# Side-chain recognition between a nanobody and a RidA family protein

The target is a RidA family protein from Notoacmeibacter.

Target sequence: MLKTLNPSSVAKPPSNYSQAVLVPPNARWLYVSGQLGVDRDGTLASGFEAQMATAMANVFKILDEADMSPSDIVTLRVFAADNGPETVESYRRLRDTMMGDHAPAALFVAVDGFTNPAFRVEIEAVAAAT

Starting nanobody, numbered sequentially along its chain: EVQLVESGGGQVETGGSLRLSCQASGSISSIYVMAWFRQRPGKEREFVATITSRKGKTTYGSSVKGRFTISRDNAKSTVYLQMNSLKPEDTAVYYCYALYRNGASWGQGTQVTVSS

Modelled complex:
Amino acid sequence: MLKTLNPSSVAKPPSNYSQAVLVPPNARWLYVSGQLGVDRDGTLASGFEAQMATAMANVFKILDEADMSPSDIVTLRVFAADNGPETVESYRRLRDTMMGDHAPAALFVAVDGFTNPAFRVEIEAVAAAT
Amino acid sequence: EVQLVESGGGQVETGGSLRLSCQASGSISSIYVMAWFRQRPGKEREFVATITSRKGKTTYGSSVKGRFTISRDNAKSTVYLQMNSLKPEDTAVYYCYALYRNGASWGQGTQVTVSS
């Protein structure tokens, strides 16, 4: 079972994530390639929020293939095309909604660009389960 | 897979109310989150409201908070969006969205038009 760690010697997270996730010995590991806001048919969703929703759904599909669930996510890394206040707010809201009660380790950064300028977000994940 | 059927769209005057419904079918026991998004004319599709299946936690976009209410009837696998105090800027195609264990589904959208 994954154990979240939020040591008192480190500042509290500014949003709903954990400072670390401790993985038990002998866990199976899954490394999820960066997921884009592109569905199975190759259709790119319109705008950051729809792209993030689609990318998260792609992560969930990959977890299911490995017989894992969103509660098995160790870290969620979100790369975005910008870091404006509305984008950061949308990221936090969508992450919290889609992760439910689970608050994994997390990263959000704005990057200079993606392989296609229409991409607004890319999500990489690491999961572990026993 | 999960299929979504939306209803309740239409035309309403400013200040009016409208209730959208979205019924899910198929592999519905695996639904994690249901949500409403909208696409206003000339704008990108944007988040409106979500509700989690397990605990019923709700989240709202800043432009609709306090005016819209998302709710669910788990026995009917249906999510509602109660839209009160409607404004012309709420005119949009509203899309139902479901996130489930092995995928996600979008509805076809329902038009809401708020006249002056």
């Amino acid at each position: 079972m994954l154990k979240t760690l939020n040591p008192s010697s480190v500042a509290k997270p500014p949003s709903n994530y954990s400072q670390a996730v401790l993985v038990p010995p002998n866990a199976r590991w899954l490394y999820v390639s960066g997921q884009l806001g592109v569905d199975r048919d190759g259709t790119l969703a319109s705008g950051f929020e729809a792209q993030m929703a689609t990318a998260m759904a792609n992560v969930f599909k990959i977890l299911d293939e490995a017989d894992m669930s969103p509660s098995d996510i160790v870290t969620l890394r979100v790369f975005a095309a910008d870091n404006g206040p509305e984008t950061v707010e949308s990221y936090r809201r969508l992450r919290d909604t889609m992760m439910g009660d689970h608050a994994p380790a997390a990263l959000f950064v704005a990057v200079d660009g993606f392989t296609n300028p229409a991409f607004r977000v890319e999500i990489e994940a690491v999961a572990a389960a026993t | 897979e999960v299929q979504l059927v939306e209803s309740g769209g239409g035309q309403v005057e400013t200040g009016g109310s409208l209730r959208l419904s979205c019924q899910a079918s198929g592999s519905i026991s695996s639904i994690y989150v249901m949500a409403w998004f909208r696409q206003r004319p000339g704008k990108e599709r944007e988040f409106v409201a979500t509700i989690t299946s397990r605990k019923g936690k709700t989240t709202y976009g800043s432009s609709v908070k306090g005016r819209f209410t998302i709710s669910r009837d788990n026995a009917k696998s249906t999510v509602y969006l109660q839209m009160n105090s409607l404004k012309p800027e709420d005119t949009a195609v509203y899309y139902c969205y479901a996130l489930y264990r092995n995928g996600a589904s979008w509805g076809q959208g329902t038009q809401v038009t708020v006249s002056s």

All structures and outcomes here are computed, so each change in binding is a prediction rather than a measurement.

## CDR2 and CDR3

The first round applies p.Lys55Ile + p.Asn102Leu to the starting nanobody, the initial reference. Lys55 in CDR2 forms a salt bridge with target Asp101, and Asn102 in CDR3 rests against target Asp64. Predicted binding is much weaker. The variant cannot be placed reliably on the target. Both substitutions put hydrocarbon where a polar group met a carboxylate, a plausible cost, but their effects cannot be separated.

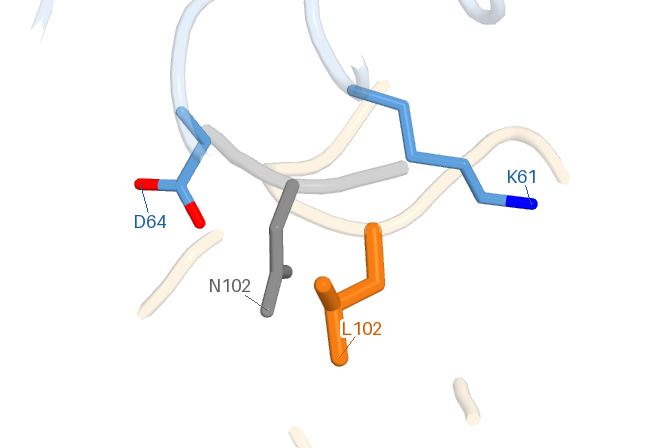
The p.Asn102Leu site with target Lys61 and Asp64, showing the old side chain in gray, the new one in orange and target residues in blue. Each close-up shows one of several predicted models, with close polar atoms joined by dashes; the discussion ignores those that don't recur across predictions.

Next comes p.Thr52Asn + p.Leu99Ala. Thr52 in CDR2 only grazes target Thr97, whereas Leu99 in CDR3 nestles against target Ala57, Phe60 and Met98. The pair is predicted to be deleterious. No dependable binding geometry emerges. Shortening leucine probably leaves a hydrophobic patch uncovered, although Asn52 may share the blame.

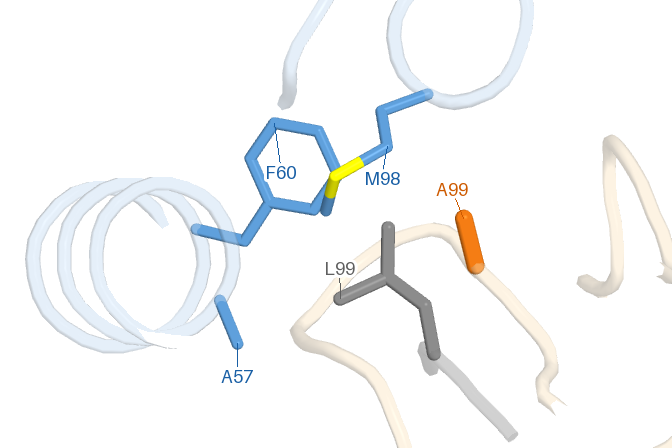
The p.Leu99Ala site with target Ala57, Phe60 and Met98.

In p.Tyr97Trp, the CDR3 residue being replaced lies against target Ala53 and Met98 and hydrogen-bonds to the Ala53 backbone. Predicted binding is stronger, and this variant becomes the reference. Trp97 keeps both neighbors but gives up the hydrogen bond. Its broader ring likely covers this nonpolar helical surface well enough to outweigh that loss.

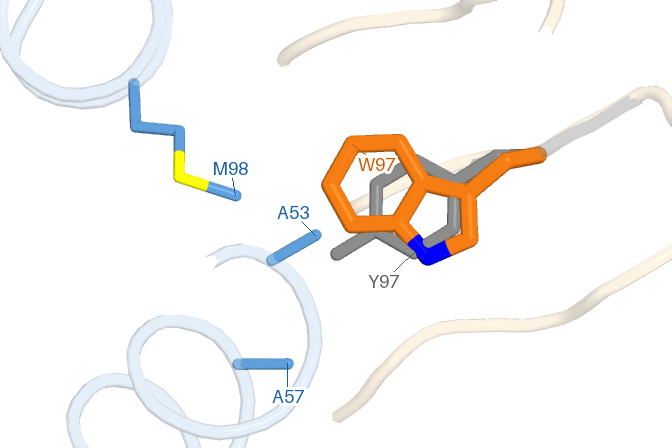
The p.Tyr97Trp site with target Ala53, Ala57 and Met98.

With p.Asn102Gly, the side chain resting against target Asp64 is removed. The result is a predicted gain, and Gly102 joins Trp97 in the reference. Glycine makes only light contact with target Phe60, Lys61 and Asp64. Since it adds no firm interaction, the benefit may come from relieved crowding or an easier turn in the loop.

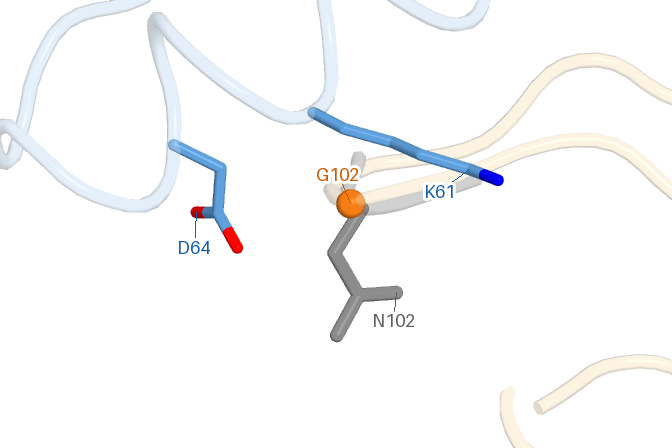
The p.Asn102Gly site with target Lys61 and Asp64.

The neighboring substitution p.Arg101Ala replaces a CDR3 side chain that leans on target Asp64 and forms salt bridges with it and with Asp67. This is expected to hurt badly. The nanobody shifts on the target, leaving Ala101 in marginal contact with target Asp39 and Thr54. The positive charge appears to anchor the loop at the acidic site.

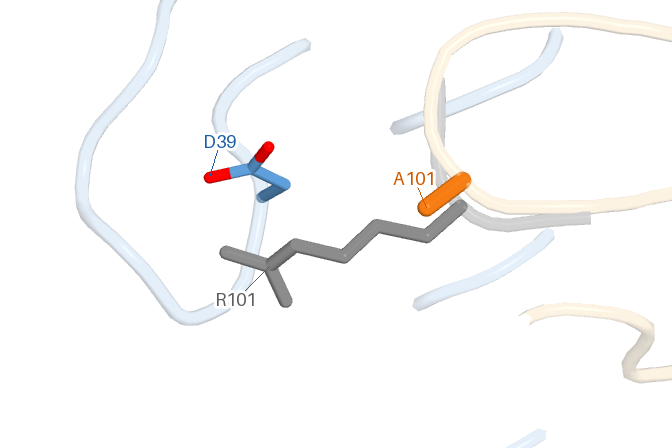
The p.Arg101Ala site with target Asp39, with the previous binder superimposed on the new pose.

## CDR1 and the middle of CDR3

In CDR1, p.Val33Ser alters a residue that sits against target Thr97. Predicted binding is weaker. Ser33 hardly reaches the threonine, suggesting that valine's branched, nonpolar side chain fills a space that a smaller, polar one cannot.

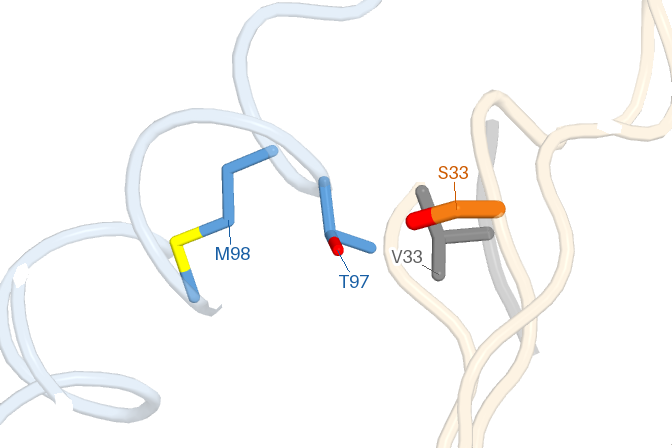
The p.Val33Ser site with target Thr97 and Met98.

The following round introduces p.Gly103Thr in CDR3, where glycine just brushes target Lys61. A large predicted loss follows. The model finds no convincing placement for the variant. A branched side chain may crowd the target helix or disfavor a backbone shape that glycine adopts easily.

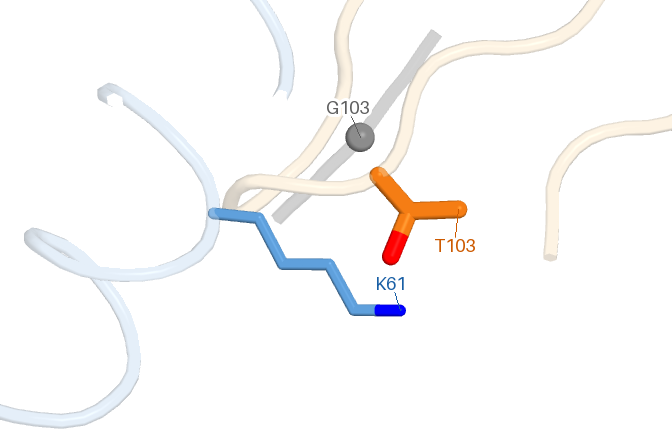
The p.Gly103Thr site with target Lys61.

## Positions in CDR2 and CDR1

The substitution p.Arg54Tyr changes a CDR2 residue with no consistent target contact. It is predicted to be neutral, so the reference keeps arginine. Tyr54 also finds no lasting partner, which probably explains why trading a charge for an aromatic ring matters so little.

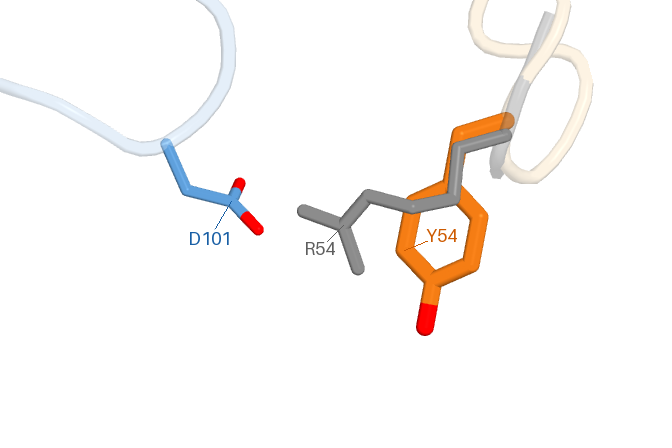
The p.Arg54Tyr site with target Asp101.

Back in CDR1, p.Tyr32Arg removes a ring lying against target Phe60 and Pro70. Predicted binding is essentially unchanged, and the substitution is not retained. Arg32 only skims target Pro70 and Met98. Elsewhere, binder Gln39 gains a hydrogen bond to target Ser46, while binder Leu99 loses contact with target Ala57. These changes may offset one another, but the ring does not appear essential.

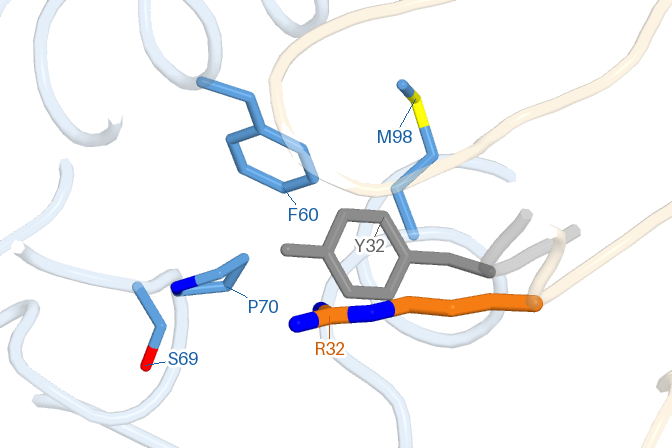
The p.Tyr32Arg site with target Phe60, Ser69, Pro70 and Met98.

The combination p.Tyr32Trp + p.Gly102Ala enlarges that same ring beside target Phe60 and Pro70, along with the glycine that grazes target Phe60, Lys61 and Asp64. Together they are expected to neither help nor hurt, and the reference stands. Trp32 keeps the tyrosine's partners, and Ala102 settles against target Asp64. Binder Arg101 gains a hydrogen bond to the backbone of target Met68, while binder Leu99 again loses target Ala57. Both substitutions may be tolerated, or their effects may cancel.

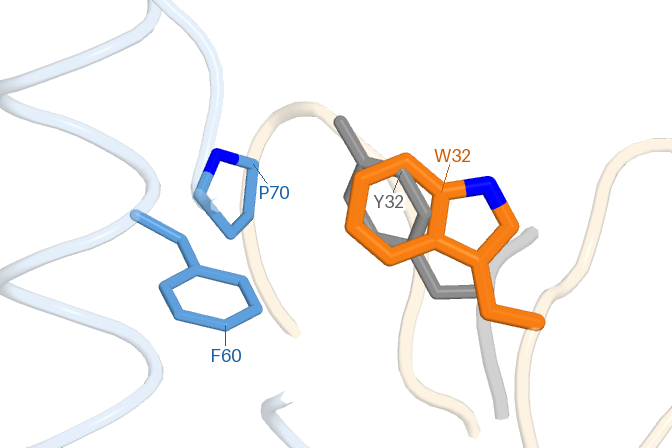
The p.Tyr32Trp site with target Phe60 and Pro70.

With p.Arg54Lys, the CDR2 arginine that lacks a stable partner is exchanged for another basic residue. There is no appreciable predicted change, and Arg54 stays. Lysine makes no persistent contact either, consistent with a position that contributes little to recognition.

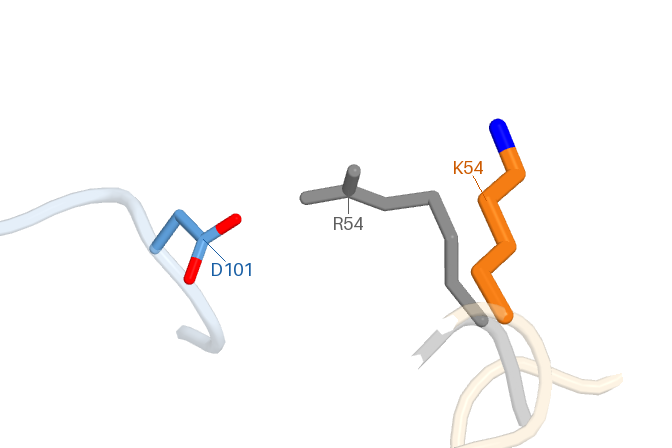
The p.Arg54Lys site with target Asp101.

## Around the target's aspartates and Thr97

In p.Arg101Leu, the arginine bridging to target Asp64 and Asp67 gives way to a nonpolar side chain. Predicted binding is far weaker. Leu101 still lies against target Asp64, but the salt bridges are gone. Bulk alone seems unable to stand in for charge here.

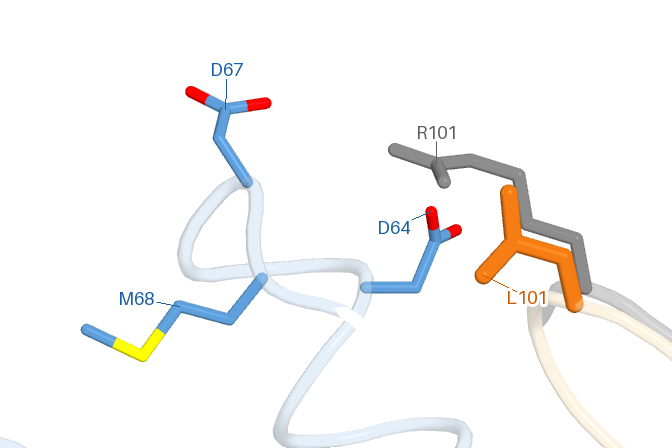
The p.Arg101Leu site with target Asp64, Asp67 and Met68.

The next round pairs p.Arg101Lys + p.Ala104Gly. Arg101 holds its salt bridges to target Asp64 and Asp67, and Ala104, also in CDR3, lightly touches target Ala57 and Lys61. The pair is predicted to be highly beneficial, and both substitutions enter the reference. Lys101 bridges to target Asp64 alone, and Gly104 grazes target Ala57. These sparser contacts do not explain the gain. Lysine preserves the charge and glycine may let the loop settle more comfortably, but neither can be credited separately.

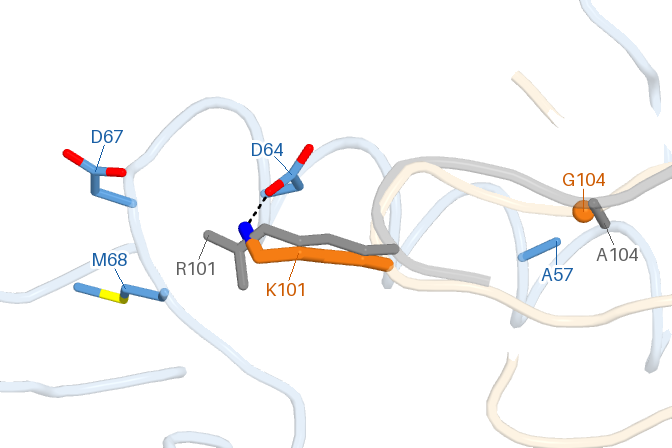
The p.Arg101Lys + p.Ala104Gly sites with target Ala57, Asp64, Asp67 and Met68.

In CDR2, p.Thr59Glu replaces a residue that now makes only glancing contact with target Arg93 and Thr97. Predicted binding stays about level, and Thr59 is kept. Glu59 brushes target Thr97 and forms no salt bridge with Arg93. A nearby opposite charge apparently offers little unless the side chains actually meet.

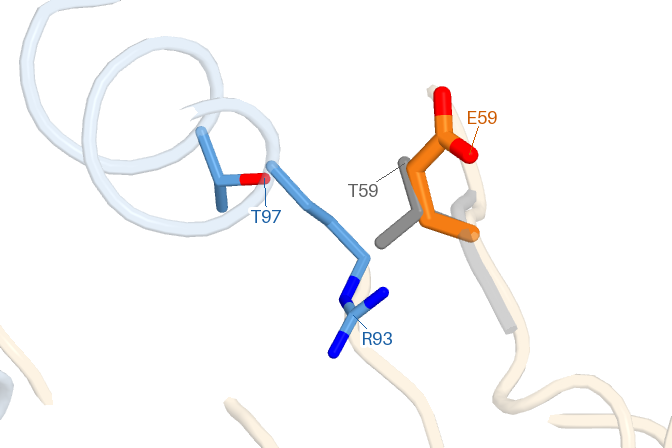
The p.Thr59Glu site with target Arg93 and Thr97.

Another round makes p.Lys55Arg + p.Gly103Arg. Lys55 forms its salt bridge with target Asp101, while Gly103 sits lightly against target Ala57 and Lys61. The predicted loss is severe. The variant has no trustworthy bound arrangement. Position 103 is the likelier cause, since threonine there is also predicted to be very harmful and arginine would bring both bulk and like charge near target Lys61. A contribution from Arg55 cannot be excluded.

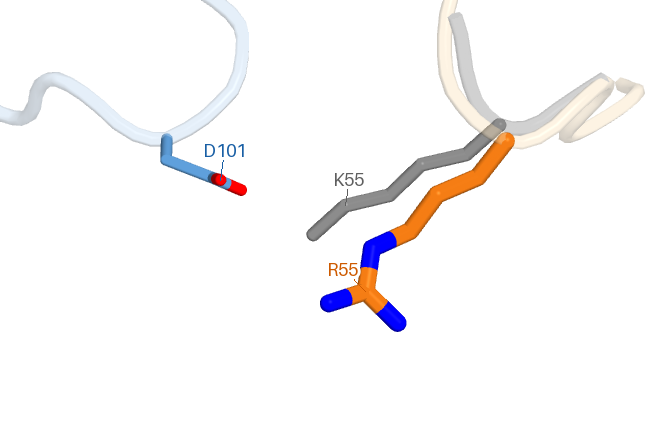
The p.Lys55Arg site with target Asp101, with the variant superimposed on the earlier design's pose.

The substitution p.Lys101Phe replaces the lysine paired with target Asp64. It is expected to hurt greatly. Phe101 lies against target Ser69 and Pro70 instead, and the salt bridge disappears. As with alanine and leucine, the likely problem is the missing positive charge, which the new ring contacts do not make up for.

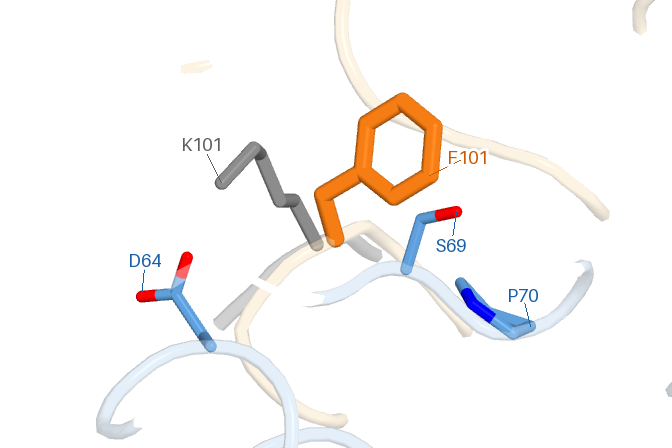
The p.Lys101Phe site with target Asp64, Ser69 and Pro70.

## The interface as a whole

The best design overall carries p.Tyr97Trp + p.Arg101Lys + p.Asn102Gly + p.Ala104Gly, all in CDR3. Its predicted binding is much stronger than that of the starting nanobody, and its interface is modelled with confidence.

Final sequence: EVQLVESGGGQVETGGSLRLSCQASGSISSIYVMAWFRQRPGKEREFVATITSRKGKTTYGSSVKGRFTISRDNAKSTVYLQMNSLKPEDTAVYYCWALYKGGGSWGQGTQVTVSS

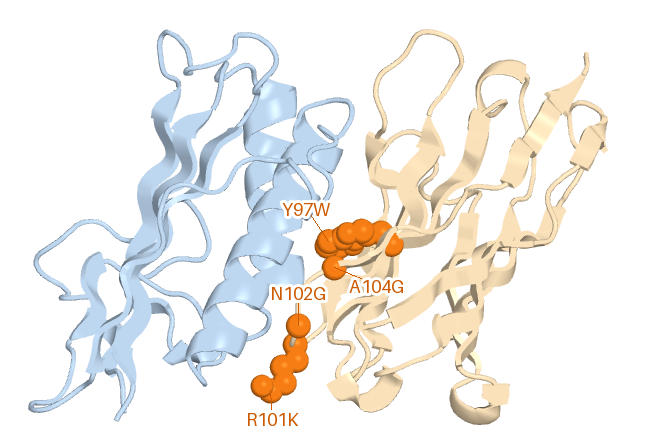
The whole final complex, with the target in pale blue, the binder in pale orange and side chains that differ from the start as orange spheres.

The predictions favor nonpolar cover for the target's helices: a large aromatic at binder position 97 against target Ala53 and Met98, and valine at 33 against target Thr97. Leu99, facing target Ala57, Phe60 and Met98, looks worth keeping, though it is changed only in combination. They also favor a positive charge at binder position 101 for target Asp64, followed by small, flexible residues. Lys101 with glycines at 102 to 104 is the best arrangement tried.

Binder Lys55 pairs with target Asp101, but its importance is never isolated. The framework supplies further contacts that no round tests: binder Glu44 bridges to target Arg120, Arg45 bonds backbone to backbone with target Ser46, Phe37 and Phe47 meet target Glu49, and Trp106 contacts target Ala50 and Thr54.

Binder positions 32, 54 and 59 appear tolerant, with no predicted gain from the substitutions tried. The predictions argue against an uncharged residue at 101, a bulky one at 103, and a small polar one at 33.